Reading a minibinder interface with an ABM domain, one mutation at a time

The target is an ABM domain-containing protein from Alphaproteobacteria: MFVSRRTMIGGAAAAMLLAGRAWGMEAHTMEEIDESQVYGLIGQMKAAPGRRDELIGYLVEGSAAMPGNLGYRVWKDRADADAIWITEVWKDEASHKASLQLPQVQEAIRKARPIIAGFGARAEVSPVGGAAPE

The starting design is a minibinder of 64 residues: MTKEELKEYLKNAMGWAFDDAFDDVAEFIIDEGMSIDDAIKVLKKKHPEVSDGFLKYLKNFLKQ

A model of the two together, with the target as the first chain:
């Protein structure tokens, strides 16, 4: 489960609890997370008609092994068959910005670009707390 | 509105996938004085891989 059971309630505790899926042996030394710097993104993207599953595939491929990423999840919109939502959590905003230069992210952009048809709501967010999901 | 402000507005609204297209459309509108409709036509010619759906979205976004 989680190694440090320090009471990190609020934004910091939520991020540490969510690290459960990232728990395990990593090639890199685990960095200390400053929860006040944690940077979240929630956004909606629209795929070309009939291309949503393909778009999801490209985005998931591109999200592997991103330094400083604490979570990346792609969601299907339940009402709009062309829409997805993406939730991202980063140790800081700089890590997110740097991810845009990663080769796998650039390749995902190149593949996805012809089938992106638009964007919906987008928010930059900060964590404050909550129950940890599985 | 400056070209840099327009570029940042587009990037903040739509993210990173189209940064070069955002640079171009801001140049077409701000520096070259094109109408939004003309800028979109030129953008399609320069970026033929960009979908028609995205160009429609971008046009509507710029016109709101």
């Amino acid at each position: 489960m989680f190694v440090s059971r320090r009471t990190m309630i609020g934004g910091a505790a939520a991020a540490m609890l969510l690290a459960g899926r990232a728990w395990g042996m990593e090639a890199h030394t685990m960095e200390e997370i400053d929860e006040s710097q944690v940077y979240g993104l929630i956004g909606q993207m629209k795929a070309a008609p009939g291309r949503r599953d393909e778009l999801i595939g490209y985005l998931v491929e591109g999200s592997a092994a991103m330094p400083g990423n604490l979570g990346y999840r792609v969601w299907k919109d339940r009402a709009d068959a062309d829409a997805i939502w993406i939730t991202e959590v980063w140790k800081d905003e700089a890590s997110h910005k740097a991810s845009l230069q990663l080769p796998q992210v650039q390749e995902a952009i190149r593949k996805a670009r012809p089938i992106i048809a638009g964007f919906g709501a987008r928010a930059e967010v900060s964590p404050v707390g909550g129950a940890a999901p599985e | 509105m400056t070209k840099e402000e327009l570029k940042e507005y587009l990037k903040n609204a739509m993210g990173w996938a189209f940064d070069d297209a955002f640079d171009d459309v801001a140049e077409f509108i701000i520096d070259e004085g094109m109408s939004i409709d003309d800028a979109i036509k030129v953008l399609k010619k320069k970026h033929p891989e960009v979908s028609d759906g995205f160009l429609k979205y971008l046009k509507n976004f710029l016109k709101q």

The site on the target combines a helical surface, including Leu100, Ile109 and Arg113, with a loop that leads through Ile116 into a strand carrying Ala117, Gly118, Phe119 and Arg122. The binder sets its first and fourth helices against the strand, while its loops and second helix reach the helical surface. All structures and outcomes here come from computation, with no affinity measured. Each variant is made from the best design so far and compared with it.

The first variant is Asp20Leu, in the binder's second helix, where the aspartate forms a salt bridge with target Arg113. The mutation is predicted to be harmful. The binder can no longer be placed reliably, plausibly because leucine has no charge to pair with the arginine.

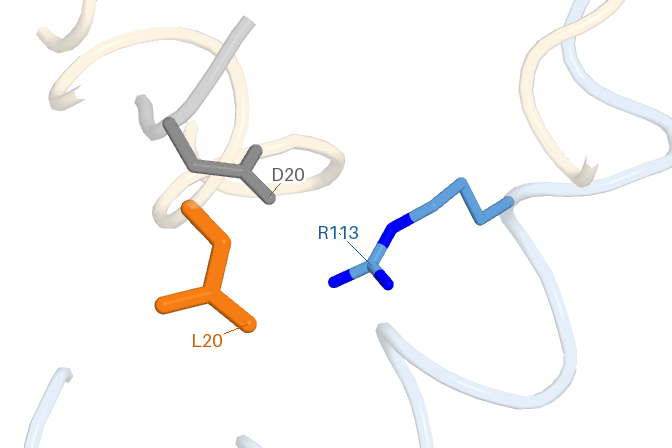
Asp20Leu beside target Arg113, with the old side chain in gray, the new one in orange and the target in blue. In every panel, a dashed line is a polar contact in that particular model; the discussion ignores those that don't recur across predictions.

Met14Arg changes a first-helix residue that rests against target Phe119. Predicted affinity is about the same, and methionine stays. The arginine finds no steady partner. Elsewhere, binder Ala17 and Glu49 gain packing against target Ile109 and Arg113 respectively, while binder Tyr57 loses its hydrogen bond to the target's Phe119 backbone. These shifts may offset one another.

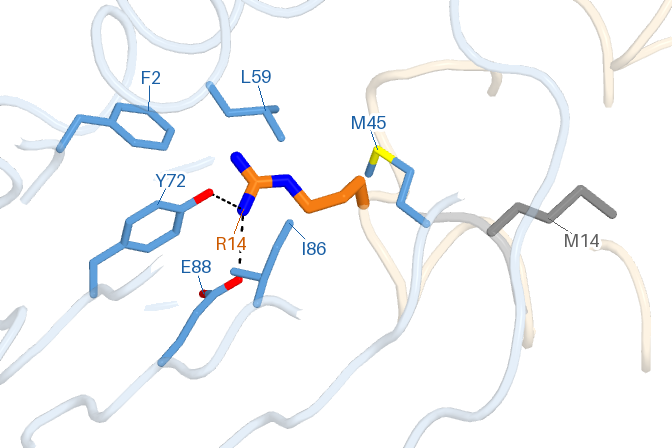
Met14Arg, with the old binder laid onto the new pose, among target Phe2, Met45, Leu59, Tyr72, Ile86 and Glu88.

In the fourth helix, Gly53Trp replaces a glycine that only grazes target Ala117. The predicted effect is negative, and no dependable binding arrangement emerges. There may be too little room for an indole ring so close to the target strand.

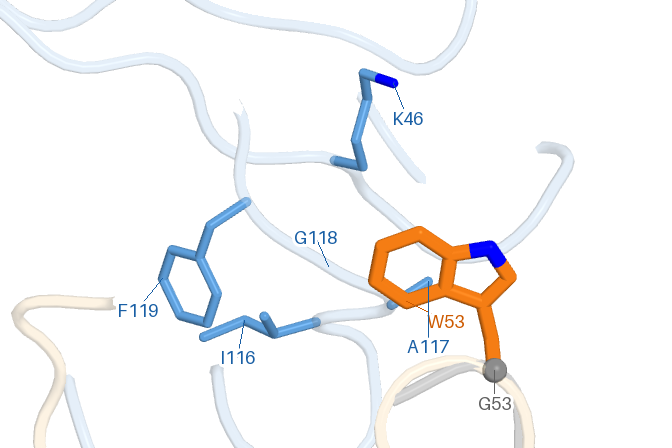
Gly53Trp overlaid on the earlier pose, with target Lys46, Ile116, Ala117, Gly118 and Phe119.

Tyr57Ile, a turn further along, removes a ring that lies against target Gly118 and Phe119, along with a hydrogen bond to the latter's backbone. Predicted affinity decreases. The binder's position becomes uncertain, and a branched aliphatic side chain is probably a poor substitute for a flat ring on this strand.

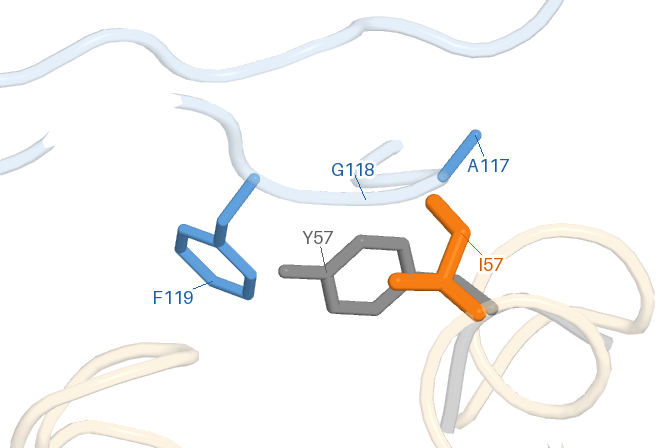
Tyr57Ile overlaid on the earlier pose, with target Ala117, Gly118 and Phe119.

His47Ala trims a loop residue in marginal contact with target Arg113. It is predicted to be harmful, leaving the complex without a well-defined arrangement. So faint a contact does not explain the result, though the histidine may help shape its own loop.

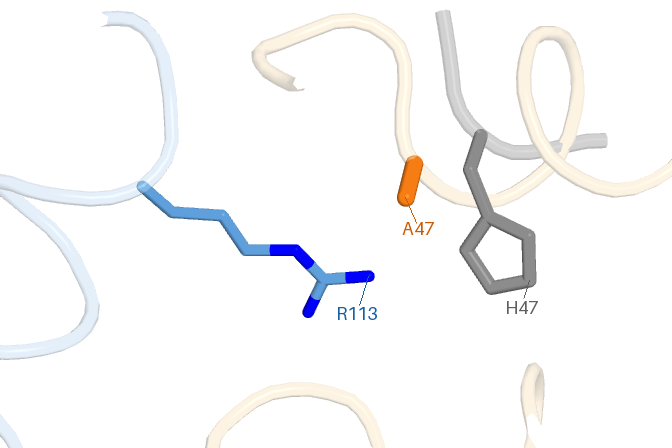
His47Ala overlaid on the earlier pose, near target Arg113.

In the same loop, Glu49Asp shortens a side chain that forms a salt bridge with target Arg113. Predicted affinity increases greatly, making this the best design so far. The aspartate keeps the bridge and also packs against the arginine. With one methylene fewer, it may hold the same charge in a better position, with less flexibility to give up on binding.

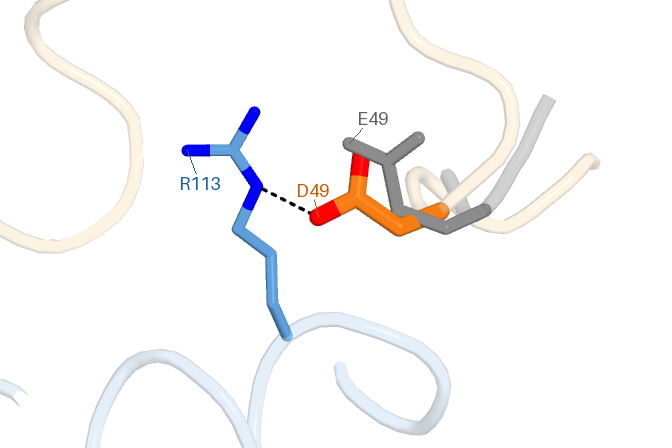
Glu49Asp next to target Arg113.

Tyr57Thr returns to the tyrosine that covers target Gly118 and Phe119 and hydrogen bonds to the strand. The predicted effect is strongly negative. No reliable placement is found, and threonine, despite its hydroxyl, is probably too short to cover the same surface.

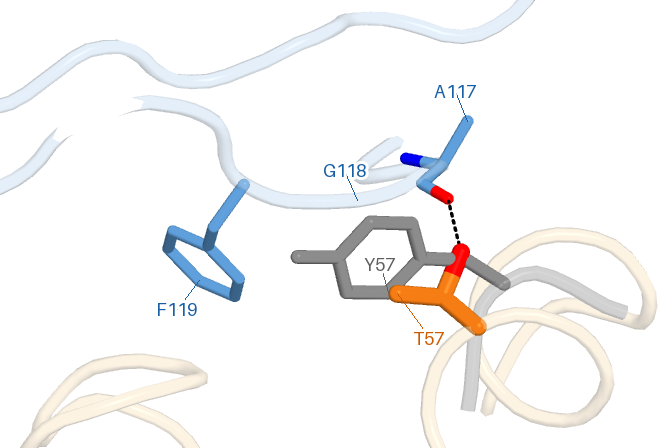
Tyr57Thr beside target Ala117, Gly118 and Phe119.

Trp16Asp puts a small acid in place of a loop tryptophan that leans on target Leu100 and Ile109. The mutation is predicted to be very helpful and is carried forward with Asp49. The aspartate still touches Leu100 but gives up Ile109, so the contacts alone do not account for the gain. Perhaps the bulky ring keeps the loop from settling, or aspartate better suits its turn.

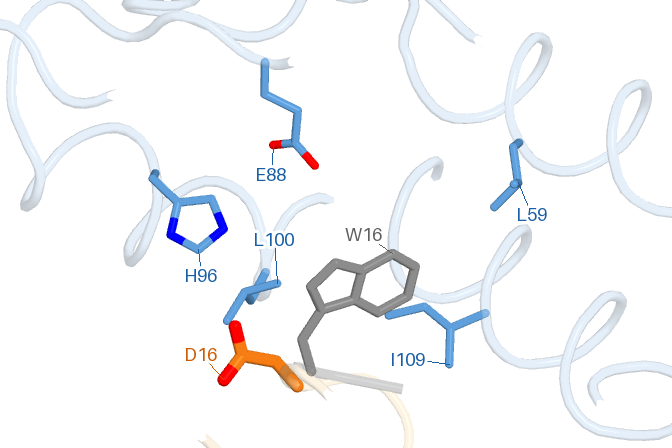
Trp16Asp among target Leu59, Glu88, His96, Leu100 and Ile109.

Val50Glu adds a charge at a loop position that just brushes target Arg113. Predicted affinity decreases. The glutamate only skims target Arg110, Arg113 and Pro114, and the interface rearranges. Binder Asp16 trades target Leu100 for His96, binder Phe18 reaches target Ile109, and binder Gly53 gains a backbone hydrogen bond with target Pro114. Meanwhile, binder Asn12 and Ala17 lose their backbone hydrogen bonds to target Arg122 and Arg113 respectively, which may outweigh the gains.

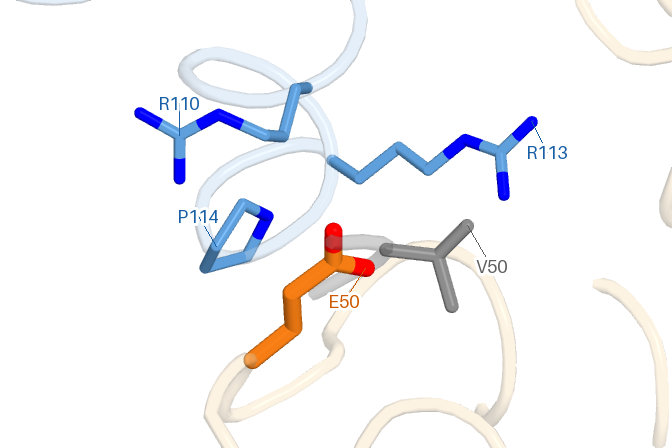
Val50Glu, with the old binder laid onto the new pose, near target Arg110, Arg113 and Pro114.

Asp49Glu restores the longer acid at the salt bridge with target Arg113, now with binder Asp16 present. This is predicted to be very harmful. The bridge survives, but the backbone of binder Ala17 loses its hydrogen bond to the same arginine. That suggests the shorter acid helps position Arg113 for its other partners.

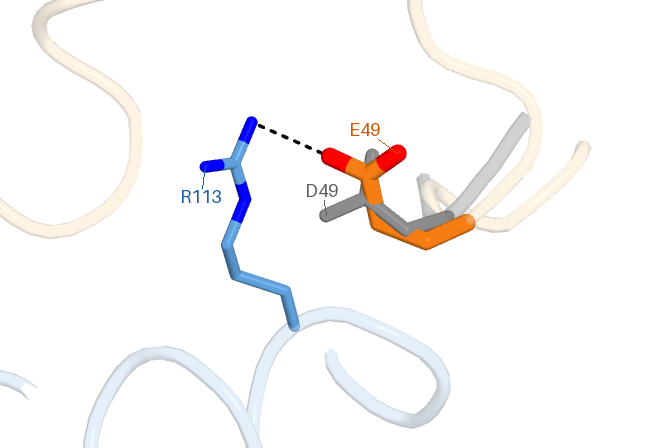
Asp49Glu next to target Arg113.

Ala17Phe enlarges a loop residue that touches target Ile109 and hydrogen bonds through its backbone to target Arg113. The predicted effect is positive, and the variant becomes the best design so far. The phenylalanine keeps both contacts and extends to target Met45, Leu59, Ala112 and Ile116, while binder Phe54 picks up packing against target Ala117. The ring appears to fill a hydrophobic pocket that alanine leaves mostly empty.

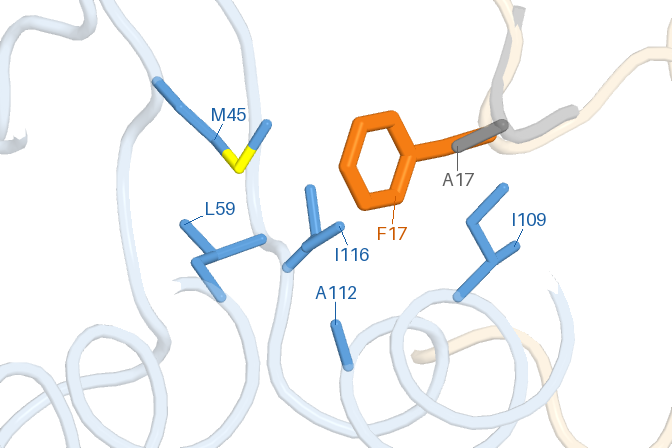
Ala17Phe among target Met45, Leu59, Ile109, Ala112 and Ile116.

Lys11Tyr alters a first-helix residue that scarcely reaches target Arg122. Predicted affinity decreases. Tyrosine makes the same glancing contact, so the interface offers no clear explanation.

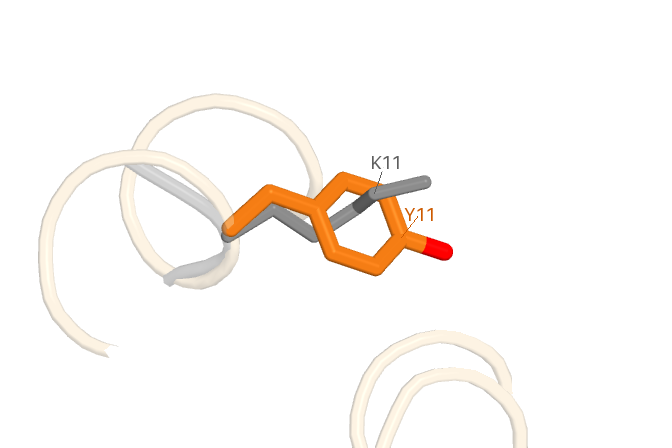
Lys11Tyr, with no target residue close enough to be drawn.

Phe18Leu replaces a loop ring nestled against target Arg113, Ile116 and Phe119. The change is predicted to be harmful. Leucine retains Arg113 and Phe119 but loses Ile116, and binder Phe54 comes away from target Ala117. The larger ring is probably needed to span the gap between the target's helix and strand.

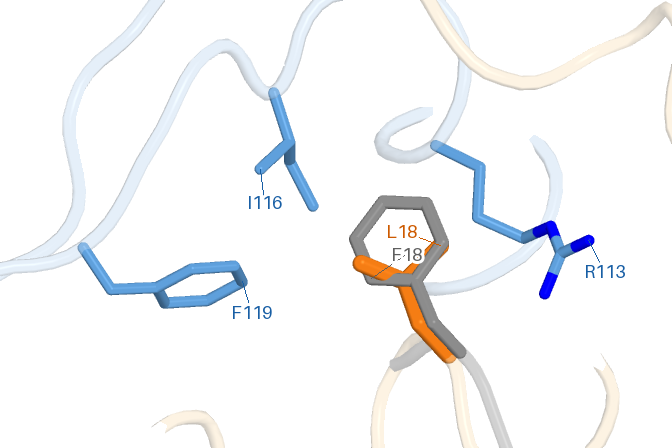
Phe18Leu with target Arg113, Ile116 and Phe119.

Tyr57Asn places a small amide where tyrosine packs against target Gly118 and Phe119 and bonds to the Phe119 backbone. The predicted effect is negative. Asparagine preserves the hydrogen bond and the Gly118 contact, but not the packing against Phe119. Binder Phe17 and Phe54 also lose target Ala112 and Ala117 respectively. Together with the isoleucine and threonine results, this points to the ring as tyrosine's main contribution.

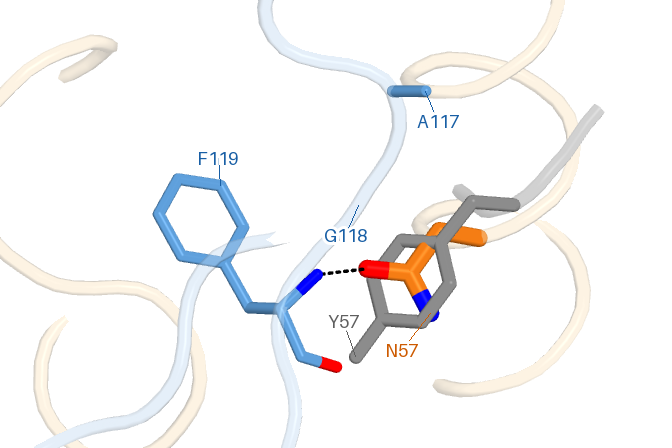
Tyr57Asn beside target Ala117, Gly118 and Phe119.

Ile29Leu swaps isomers at a second-helix position with no lasting target contact. It is predicted to be harmless but brings no gain, so isoleucine stays. Leucine is also out of contact, and presumably serves the binder's fold about as well.

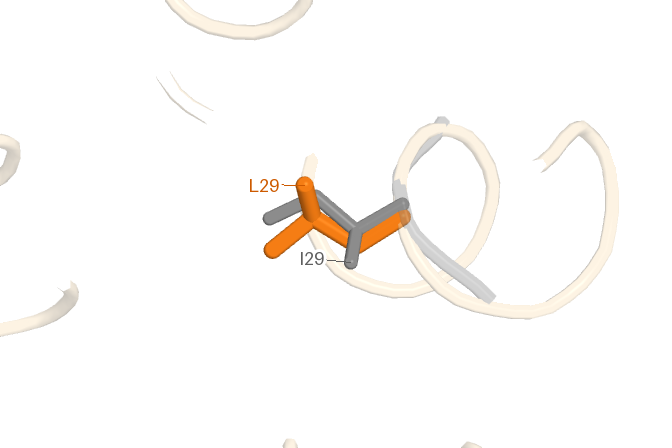
Ile29Leu, with no target residue near enough to show.

Phe17Leu changes the residue that sits among target Met45, Leu59, Ile109, Ala112 and Ile116. The predicted effect is neutral, and phenylalanine is retained. Leucine keeps only the Ile109 packing and the backbone hydrogen bond to target Arg113. Alanine has those same contacts, so they cannot explain why leucine matches phenylalanine. Added hydrophobic bulk may matter more than touching every wall of the pocket.

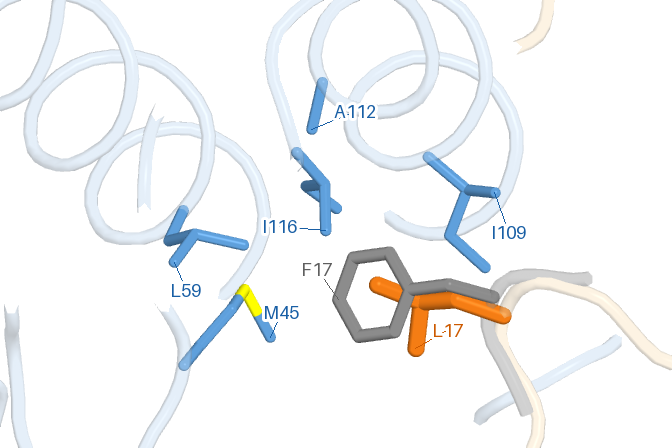
Phe17Leu among target Met45, Leu59, Ile109, Ala112 and Ile116.

Phe54Tyr adds a hydroxyl to a fourth-helix ring that lies on target Ala117 and Phe119. Predicted affinity decreases, although tyrosine keeps both contacts. One possible cause is the cost of partly burying a polar group without a hydrogen-bonding partner.

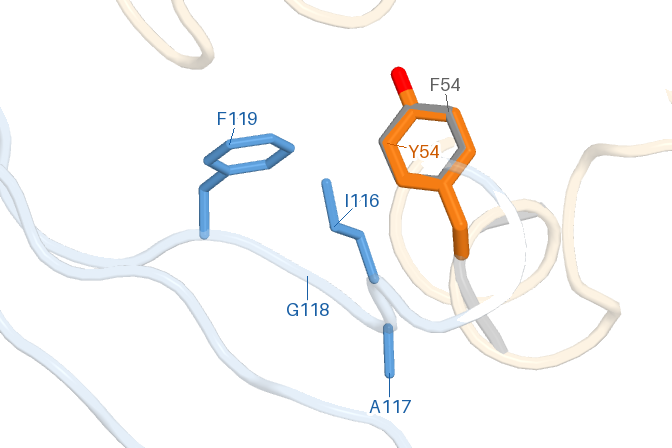
Phe54Tyr with target Ile116, Ala117, Gly118 and Phe119.

Ser51Ile replaces a loop serine that hydrogen bonds to the backbone of target Ile116. The predicted effect is strongly negative, and the binder has no trustworthy placement. Isoleucine's side chain cannot make that bond, and its bulk probably crowds a spot where the chains come close.

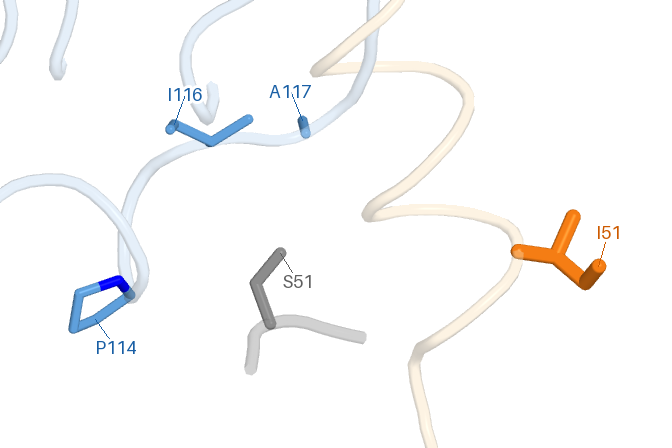
Ser51Ile overlaid on the earlier pose, with target Pro114, Ile116 and Ala117.

Ala13Lys lengthens a first-helix residue in light contact with target Phe119, Gly120 and Arg122. Predicted affinity is essentially unchanged, and the mutation is not kept. Lysine meets the same residues just as lightly, probably extending into solvent.

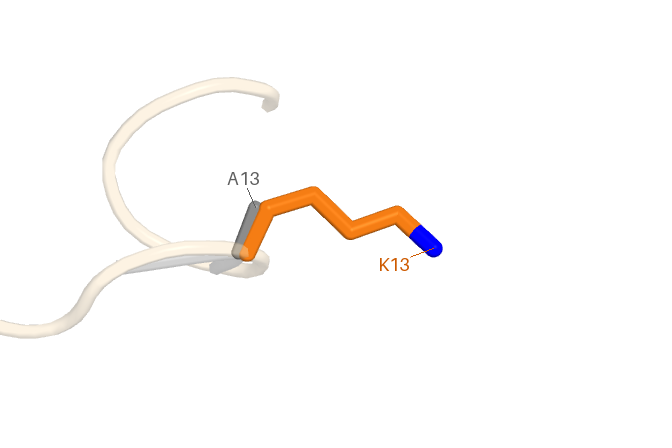
Ala13Lys, with no target residue close enough to appear.

The best design overall carries Trp16Asp/Ala17Phe/Glu49Asp: MTKEELKEYLKNAMGDFFDDAFDDVAEFIIDEGMSIDDAIKVLKKKHPDVSDGFLKYLKNFLKQ

Its predicted affinity is far higher than that of the starting design, and its interface is modelled with confidence.

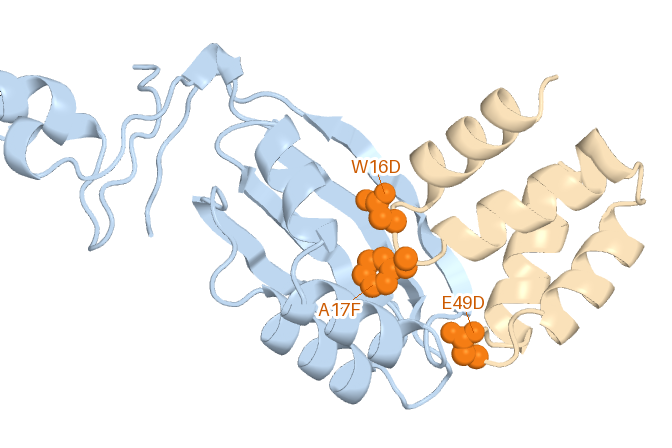
The whole final complex, with the target in pale blue, the binder in pale orange and the side chains that differ from the start as orange spheres.

The predictions favor a binder that surrounds target Arg113 with well-placed partners: salt bridges from binder Asp20 and Asp49, a backbone hydrogen bond from position 17, and packing from Phe18. Length matters along with charge, since aspartate is strongly preferred to glutamate at position 49 in both comparisons. Nearby, binder position 16 does much better with aspartate than tryptophan, while position 17 suits a sizeable hydrophobic side chain, either phenylalanine or leucine, facing target Ile109.

Along the target's stretch from Ile116 to Phe119, the predictions favor aromatic rings at binder Phe18, Phe54 and Tyr57, with the small Ser51 bonding to the target backbone. Binder positions 13, 14 and 29 tolerate the substitutions tried. The changes to avoid are losing the ring at 18 or 57, putting bulky residues at 51 or 53, adding a hydroxyl at 54, removing the acid at 20 and adding one at 50. Binder Lys11 and His47 are also favored over their tested replacements, even though they hardly meet the target.